The target was a DUF4259 domain-containing protein from Gammaproteobacteria.

Target sequence: MGAWGIKTFENDDASDWVCELEDASGTSVIENAFEFEDDYIESPEGSEALAAAEVLLALKGKARDNLPEEVTNWVKSNKELDVTKLIPKAIDSVKKILSEDSELNELWEESDDFDSWFKDVAELVMALENS

Starting nanobody, numbered sequentially along the chain: EVQLQESGGGLVQAGGSLRLSCAASGRTRSLYARGWFRQAPGKEREFVAEIDLLFDITYYADSVKGRFTISRDNAKNTVYLQMNSLKPEDTAVYYCAAGTLALDPYAYWGQGTQVTVSS

Predicted structure:
């Protein structure tokens, strides 16, 4: 079990994290997704951070396409959360996932889909910066 | 280890042309931002040109627009700066740089190549 596409929610780790989000109130599950154990980001942590960044965009009213229904529903129920303070940390985290300090970067680099994956994540950074 | 090597600098008369090259080696696949900077004696380093290899977009400083062109050869992992209509004020050490995202700080720098434009 792993990934079936290059998009943020097209993998098992993101899907598992969505289950954690569904059971949560407030921002703690989102905040925790940006707390990495080491300077090197393991792929489960990277996948969770990307998912959390998409949720931040959705809470800012700027969701990207293809969110899971569960995420859309959670965001609808939590629209009053002010996550503006989390945006800088999300940007830093997603940029680090694009760096050589990231297992997701290393794993995708071995595939023909690297440019597509990298472009999708880079567009997430740009969306966060404009949010 | 990522390494950037500039070449093509030299002495040229005003109105002339030079082409600088920057060959990249090492683990460079995620380094989609490539740029040129320059530093004249006693001055701060300044931006010259950048190419975003992922989105295929170029950026130029106002002082070089229309005279300089940044380009790439992906097979050689090399970017070029074609410098036409050179002026004495273009005299500087030119540095190649690379990073992950365009318009962000660059992580990797070459050692520089001297360009001298005489009157």

All structures and changes in binding described here were computed, not measured.

## Mutant 1: Leu101Asp

Relative to the starting design, Leu101Asp was predicted to strongly disfavor complex formation. In the binder's CDR3, Leu101 had rested against target Lys95 and Leu98. The mutant could not be placed reliably, but a short, charged aspartate was probably a poor substitute in that greasy contact.

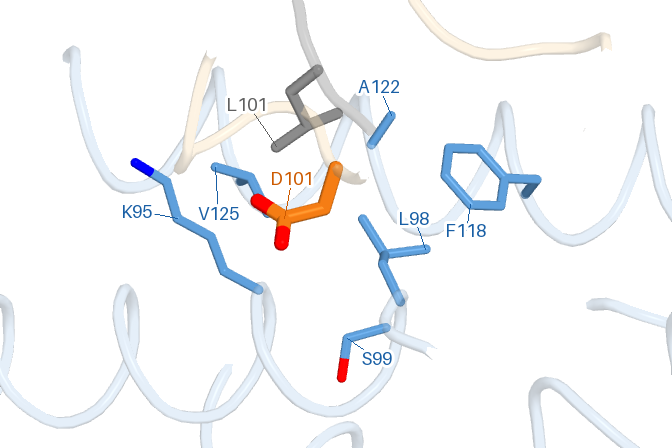
Leu101Asp overlaid on the earlier pose near target Lys95 and Leu98, with the old side chain gray, the new one orange and target residues blue. These views use one predicted model apiece and draw its polar contacts as dashes; a bond that most other predictions lack is treated as absent in the text.

## Mutant 2: Arg29Ile/Ser30Ile

Once Arg29Ile/Ser30Ile was introduced, the nanobody became a much weaker predicted binder. In CDR1, Arg29 had hydrogen-bonded to the backbone of target Glu109 and Ser111, and both edited residues had touched target Phe114. Isoleucine side chains cannot donate hydrogen bonds, although without a dependable pose or separate edits the blame could not be divided.

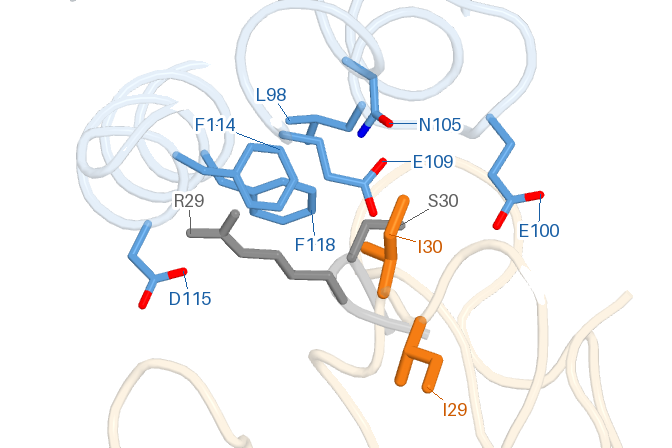
Arg29Ile/Ser30Ile overlaid on the earlier pose near target Glu109 and Phe114.

## Mutant 3: Arg29Tyr

The Arg29Tyr form was predicted to perform worse than the starting design, and its placement was uncertain. Tyrosine could in principle pack against target Phe114 and donate a hydrogen bond. The loss therefore suggested that arginine's charge or flexible reach mattered beside target Glu109.

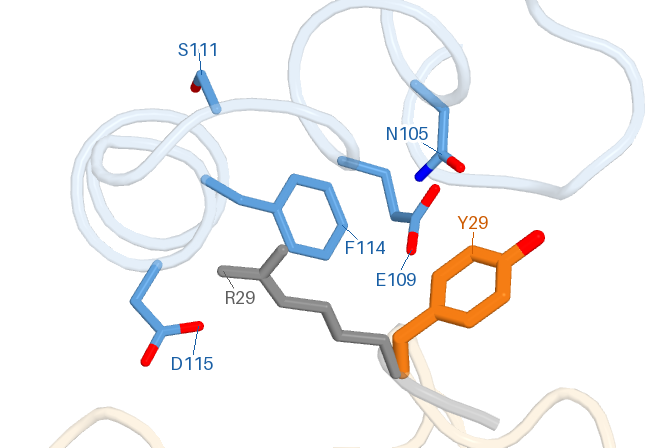
Arg29Tyr with target Glu109, Ser111 and Phe114.

## Mutant 4: Leu54Trp/Phe55Glu

Compared with the start, Leu54Trp/Phe55Glu seemed to strongly disfavor the modelled complex. In CDR2, Leu54 had lain against target Asp115, Phe118 and Lys119, and Phe55 against target Lys119, Glu123 and Met126. No trustworthy pose emerged. Tryptophan may have been too bulky, or glutamate may have sacrificed packing while bringing a like charge toward target Glu123.

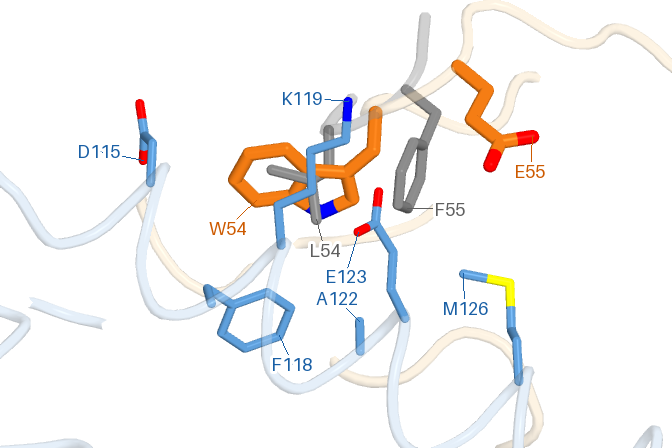
Leu54Trp/Phe55Glu with target Phe118, Lys119, Glu123 and Met126.

## Mutant 5: Leu31Tyr/Ala107Asp

With Leu31Tyr/Ala107Asp, the nanobody became a tighter predicted binder and the best design so far. In CDR1, Leu31 had made no steady contact, whereas Tyr31 packed against target Glu100 and hydrogen-bonded to it. Binder Ser30 traded its contact with target Phe114 for a hydrogen bond to target Asn105.

Position 107 in CDR3 had no lasting contact before or after. Tyrosine's ring and hydroxyl thus offered the likelier explanation, but neither edit was tested alone. Both were carried forward.

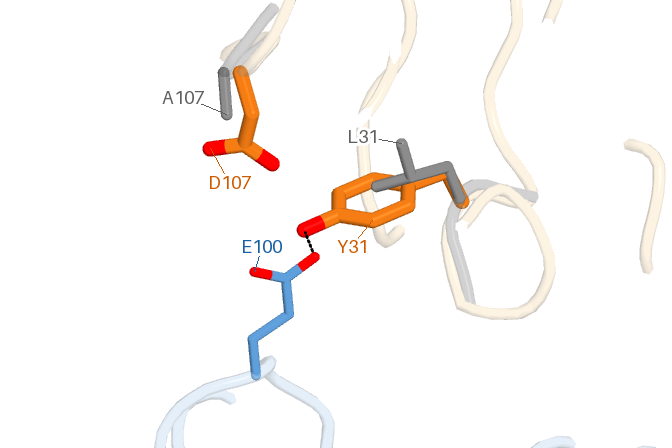
Leu31Tyr/Ala107Asp with target Glu100.

## Mutant 6: Arg29Lys/Ser30Arg/Tyr31Arg/Tyr32Ser

The Arg29Lys/Ser30Arg/Tyr31Arg/Tyr32Ser form was predicted to perform far worse than the best design so far. This CDR1 stretch had made hydrogen bonds to target Glu100, Asn105, Glu109 and Asp115, and the mutant had no reliable pose. Extra positive charge was apparently not enough for this acidic surface, perhaps because the bonds depended on side-chain shape.

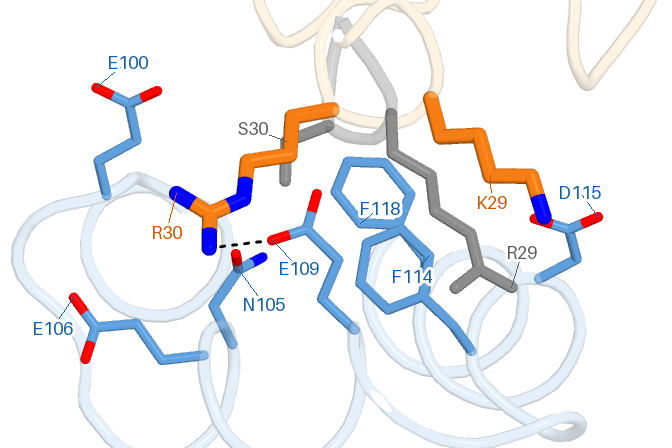
Ser30Arg and Arg29Lys with target Asn105, Glu109 and Asp115.

## Mutant 7: Arg27Asn/Leu101Phe

Relative to the best design so far, Arg27Asn/Leu101Phe was predicted to disfavor complex formation. In CDR1, Arg27's salt bridge and packing with target Glu109 gave way to a hydrogen bond from asparagine. Binder Phe101 still met target Lys95 and Leu98, but exchanged Phe118 for Ala122 and Val125. Either the lost charge or the larger ring could have been responsible.

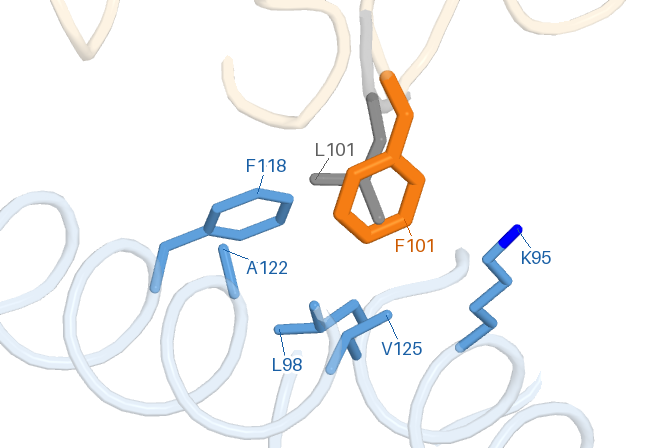
Leu101Phe with target Lys95, Leu98, Ala122 and Val125.

## Mutant 8: Tyr32Ser

Once Tyr32Ser was introduced alone, predicted binding tightened, and the edit was kept. Binder Tyr32 had leaned on target Phe114 and Phe118 and hydrogen-bonded to Asp115, while serine only grazed Phe118.

Elsewhere, binder Arg27 gained packing and a salt bridge with target Glu100, and binder Glu1 gained a backbone hydrogen bond to the same residue. Binder Arg29 lost its packing and backbone bond with target Glu109. Removing the ring may have let CDR1 settle more favorably, even at the cost of direct contacts.

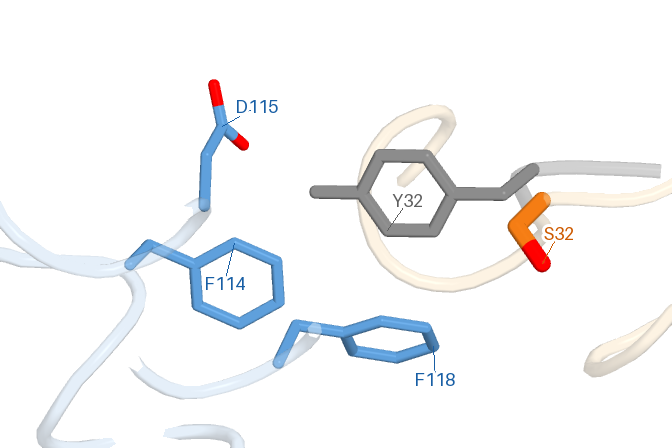
Tyr32Ser with target Phe114, Asp115 and Phe118.

## Mutant 9: Ser30Thr/Tyr31Phe/Leu54Ile/Thr100Val

The Ser30Thr/Tyr31Phe/Leu54Ile/Thr100Val form was predicted to perform on a par with the best design so far, and was not adopted. Binder Thr30 kept the hydrogen bond to target Asn105, Ile54 kept leucine's partners, and both Thr30 and CDR3's Val100 added packing on target Ser99.

Binder Phe31 still touched target Glu100 but could not hydrogen-bond to it. Binder Tyr108 gained such a bond, while Arg27 lost its salt bridge there. The gains and losses plausibly cancelled.

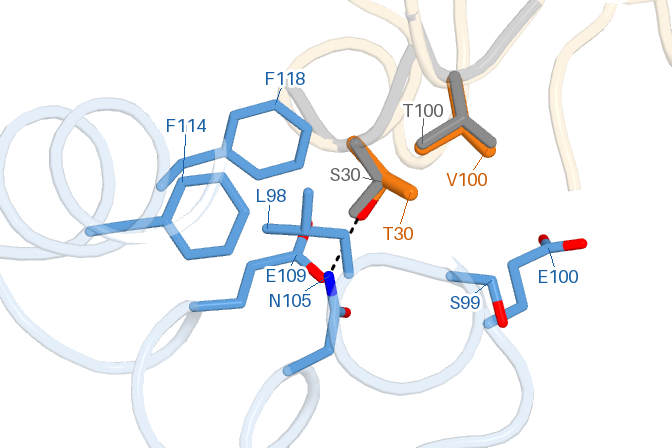
Ser30Thr and Thr100Val with target Ser99, Asn105 and Phe118.

## Mutant 10: Arg27Phe/Arg29Lys/Leu54Phe/Thr100Asn

Against the best design so far, Arg27Phe/Arg29Lys/Leu54Phe/Thr100Asn seemed to heavily disfavor the computed complex. The binder's arginines had formed salt bridges with target Glu100, Glu109 and Asp115, while its Leu54 and Thr100 had both touched target Phe118. Charge pairing and packing may both have suffered, but there was no credible pose to check.

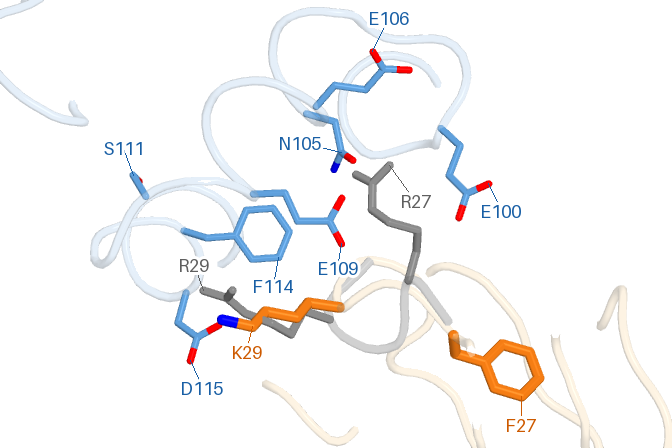
Arg29Lys and Arg27Phe with target Glu100, Glu109 and Asp115.

## Mutant 11: Arg29Leu

Arg29Leu made the nanobody a much weaker predicted binder. Arginine had bridged target Glu109 and Asp115 while lying against Phe114. The new contacts were unresolved, but leucine offers only nonpolar packing, so this single edit pointed to the importance of arginine's charged tip.

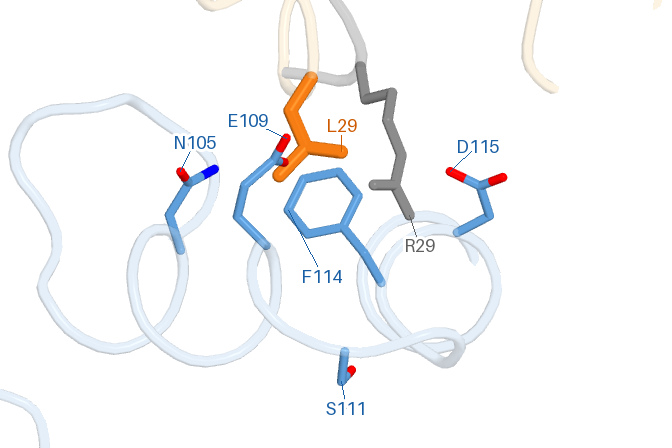
Arg29Leu overlaid on the earlier pose near target Glu109, Phe114 and Asp115.

## Mutant 12: Arg29Tyr/Leu54Asn/Asp104Gln/Tyr108Glu

The Arg29Tyr/Leu54Asn/Asp104Gln/Tyr108Glu form fared far worse in prediction than the best design so far, with no settled pose. It removed the charges behind binder Arg29's salt bridges and the one from CDR3's Asp104 to target Lys95. It also made binder position 54 polar beside target Phe118, and put an acid where Tyr108 had brushed target Glu100. Any of these could have hurt.

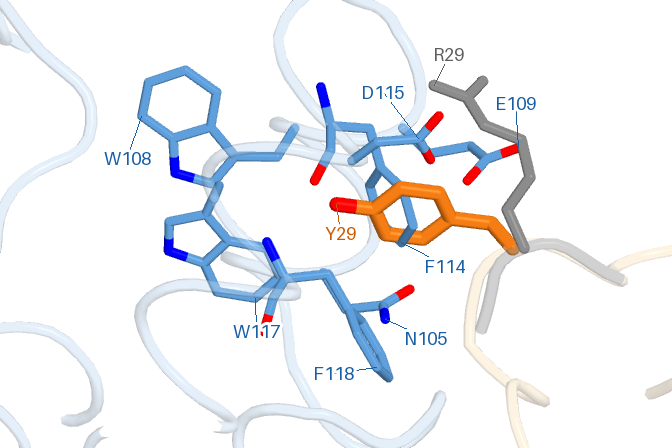
Arg29Tyr overlaid on the earlier pose near target Glu109, Phe114 and Asp115.

## Mutant 13: Ser32Gly/Ile57Thr/Thr100Ile/Leu103Gly

Relative to the best design so far, Ser32Gly/Ile57Thr/Thr100Ile/Leu103Gly was predicted to favor complex formation, and all four edits were kept. Binder Thr100 had contacted target Leu98 and Phe118, whereas isoleucine met Ser99 and Phe118. Neighboring Leu101 gained contact with target Ala122.

Binder Gly32 had no steady contact, nor did positions 57 and 103 before or after. A more hydrophobic residue beside target Phe118 may have helped, but so might altered loop flexibility, and no edit was isolated.

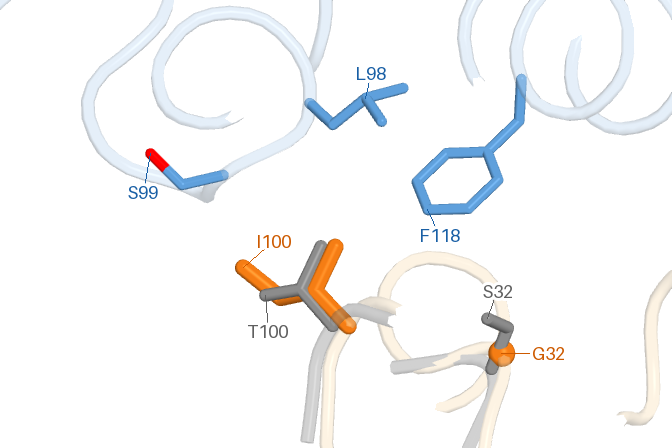
Thr100Ile and Ser32Gly with target Leu98, Ser99 and Phe118.

## Mutant 14: Arg29Val

Once Arg29Val was introduced, predicted binding became far weaker. Arginine had hydrogen-bonded to the backbone of target Ser111, covered Phe114 and paired with Asp115. The mutant could not be positioned with confidence, and short, uncharged valine presumably could not replace those polar contacts.

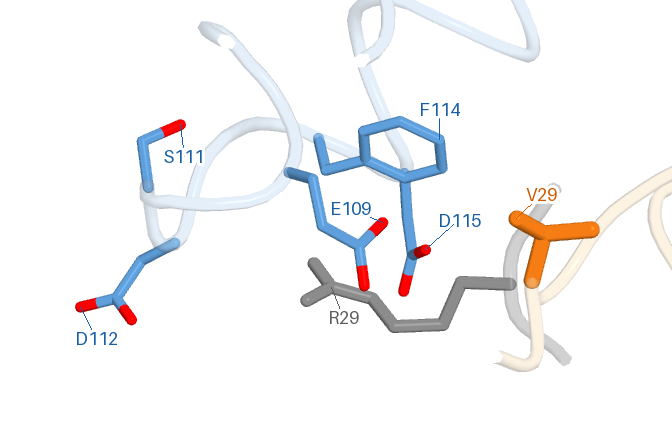
Arg29Val overlaid on the earlier pose near target Ser111, Phe114 and Asp115.

## Mutant 15: Arg29Tyr/Phe55Leu

The Arg29Tyr/Phe55Leu form was predicted to perform far worse than the best design so far, again without a reliable pose. Besides arginine, it gave up the CDR2 ring that had lain across target Lys119, Glu123 and Met126. Arg29Tyr had already hurt alone in the starting design, so the share due to Phe55Leu remained unclear.

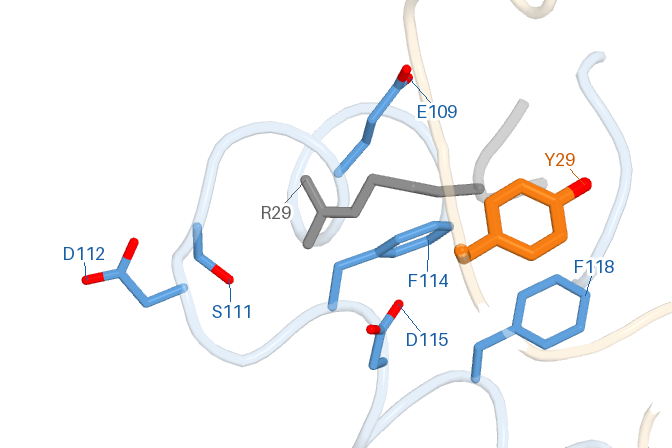
Arg29Tyr with target Ser111, Phe114 and Asp115.

## The best design and what the predictions favored

Mutant 13 was the best overall, with far better predicted binding than the start. It carried Leu31Tyr/Tyr32Gly/Ile57Thr/Thr100Ile/Leu103Gly/Ala107Asp.

Final sequence: EVQLQESGGGLVQAGGSLRLSCAASGRTRSYGARGWFRQAPGKEREFVAEIDLLFDTTYYADSVKGRFTISRDNAKNTVYLQMNSLKPEDTAVYYCAAGILAGDPYDYWGQGTQVTVSS

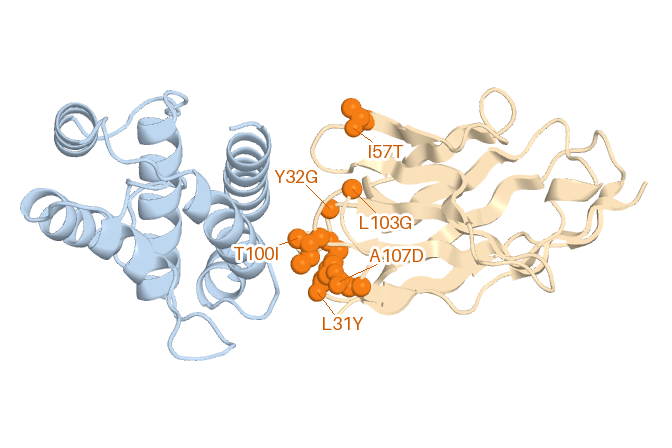
The final complex, with the target pale blue, the binder pale orange and side chains that differ from the start as orange spheres.

In CDR1, the predictions favored well-placed arginines and hydrogen-bond donors. Binder Arg29, facing target Ser111, Phe114 and Asp115, had the strongest support, since every mutant replacing it lost ground. The best design also used Arg27 and Tyr31 against target Glu100, and Ser30 against target Asn105. At binder position 32, a small residue was preferred to tyrosine.

Along the target's helices, the predictions favored hydrophobic side chains: binder Leu54 and Ile100 on target Phe118, Phe55 on target Met126, and Leu101 on target Leu98, Ala122 and Val125. Binder Asp104 paired with target Lys95, although it also sat near target Glu129 and was never changed alone.

Conservative swaps at binder positions 30, 31, 54 and 100 were tolerated together. The predictions argued against replacing Arg29 or putting an acid at 101. Less firmly, because those edits came in groups, they also argued against removing Arg27, crowding CDR1 with positive charge, making 54 bulky or polar, or making 55 acidic.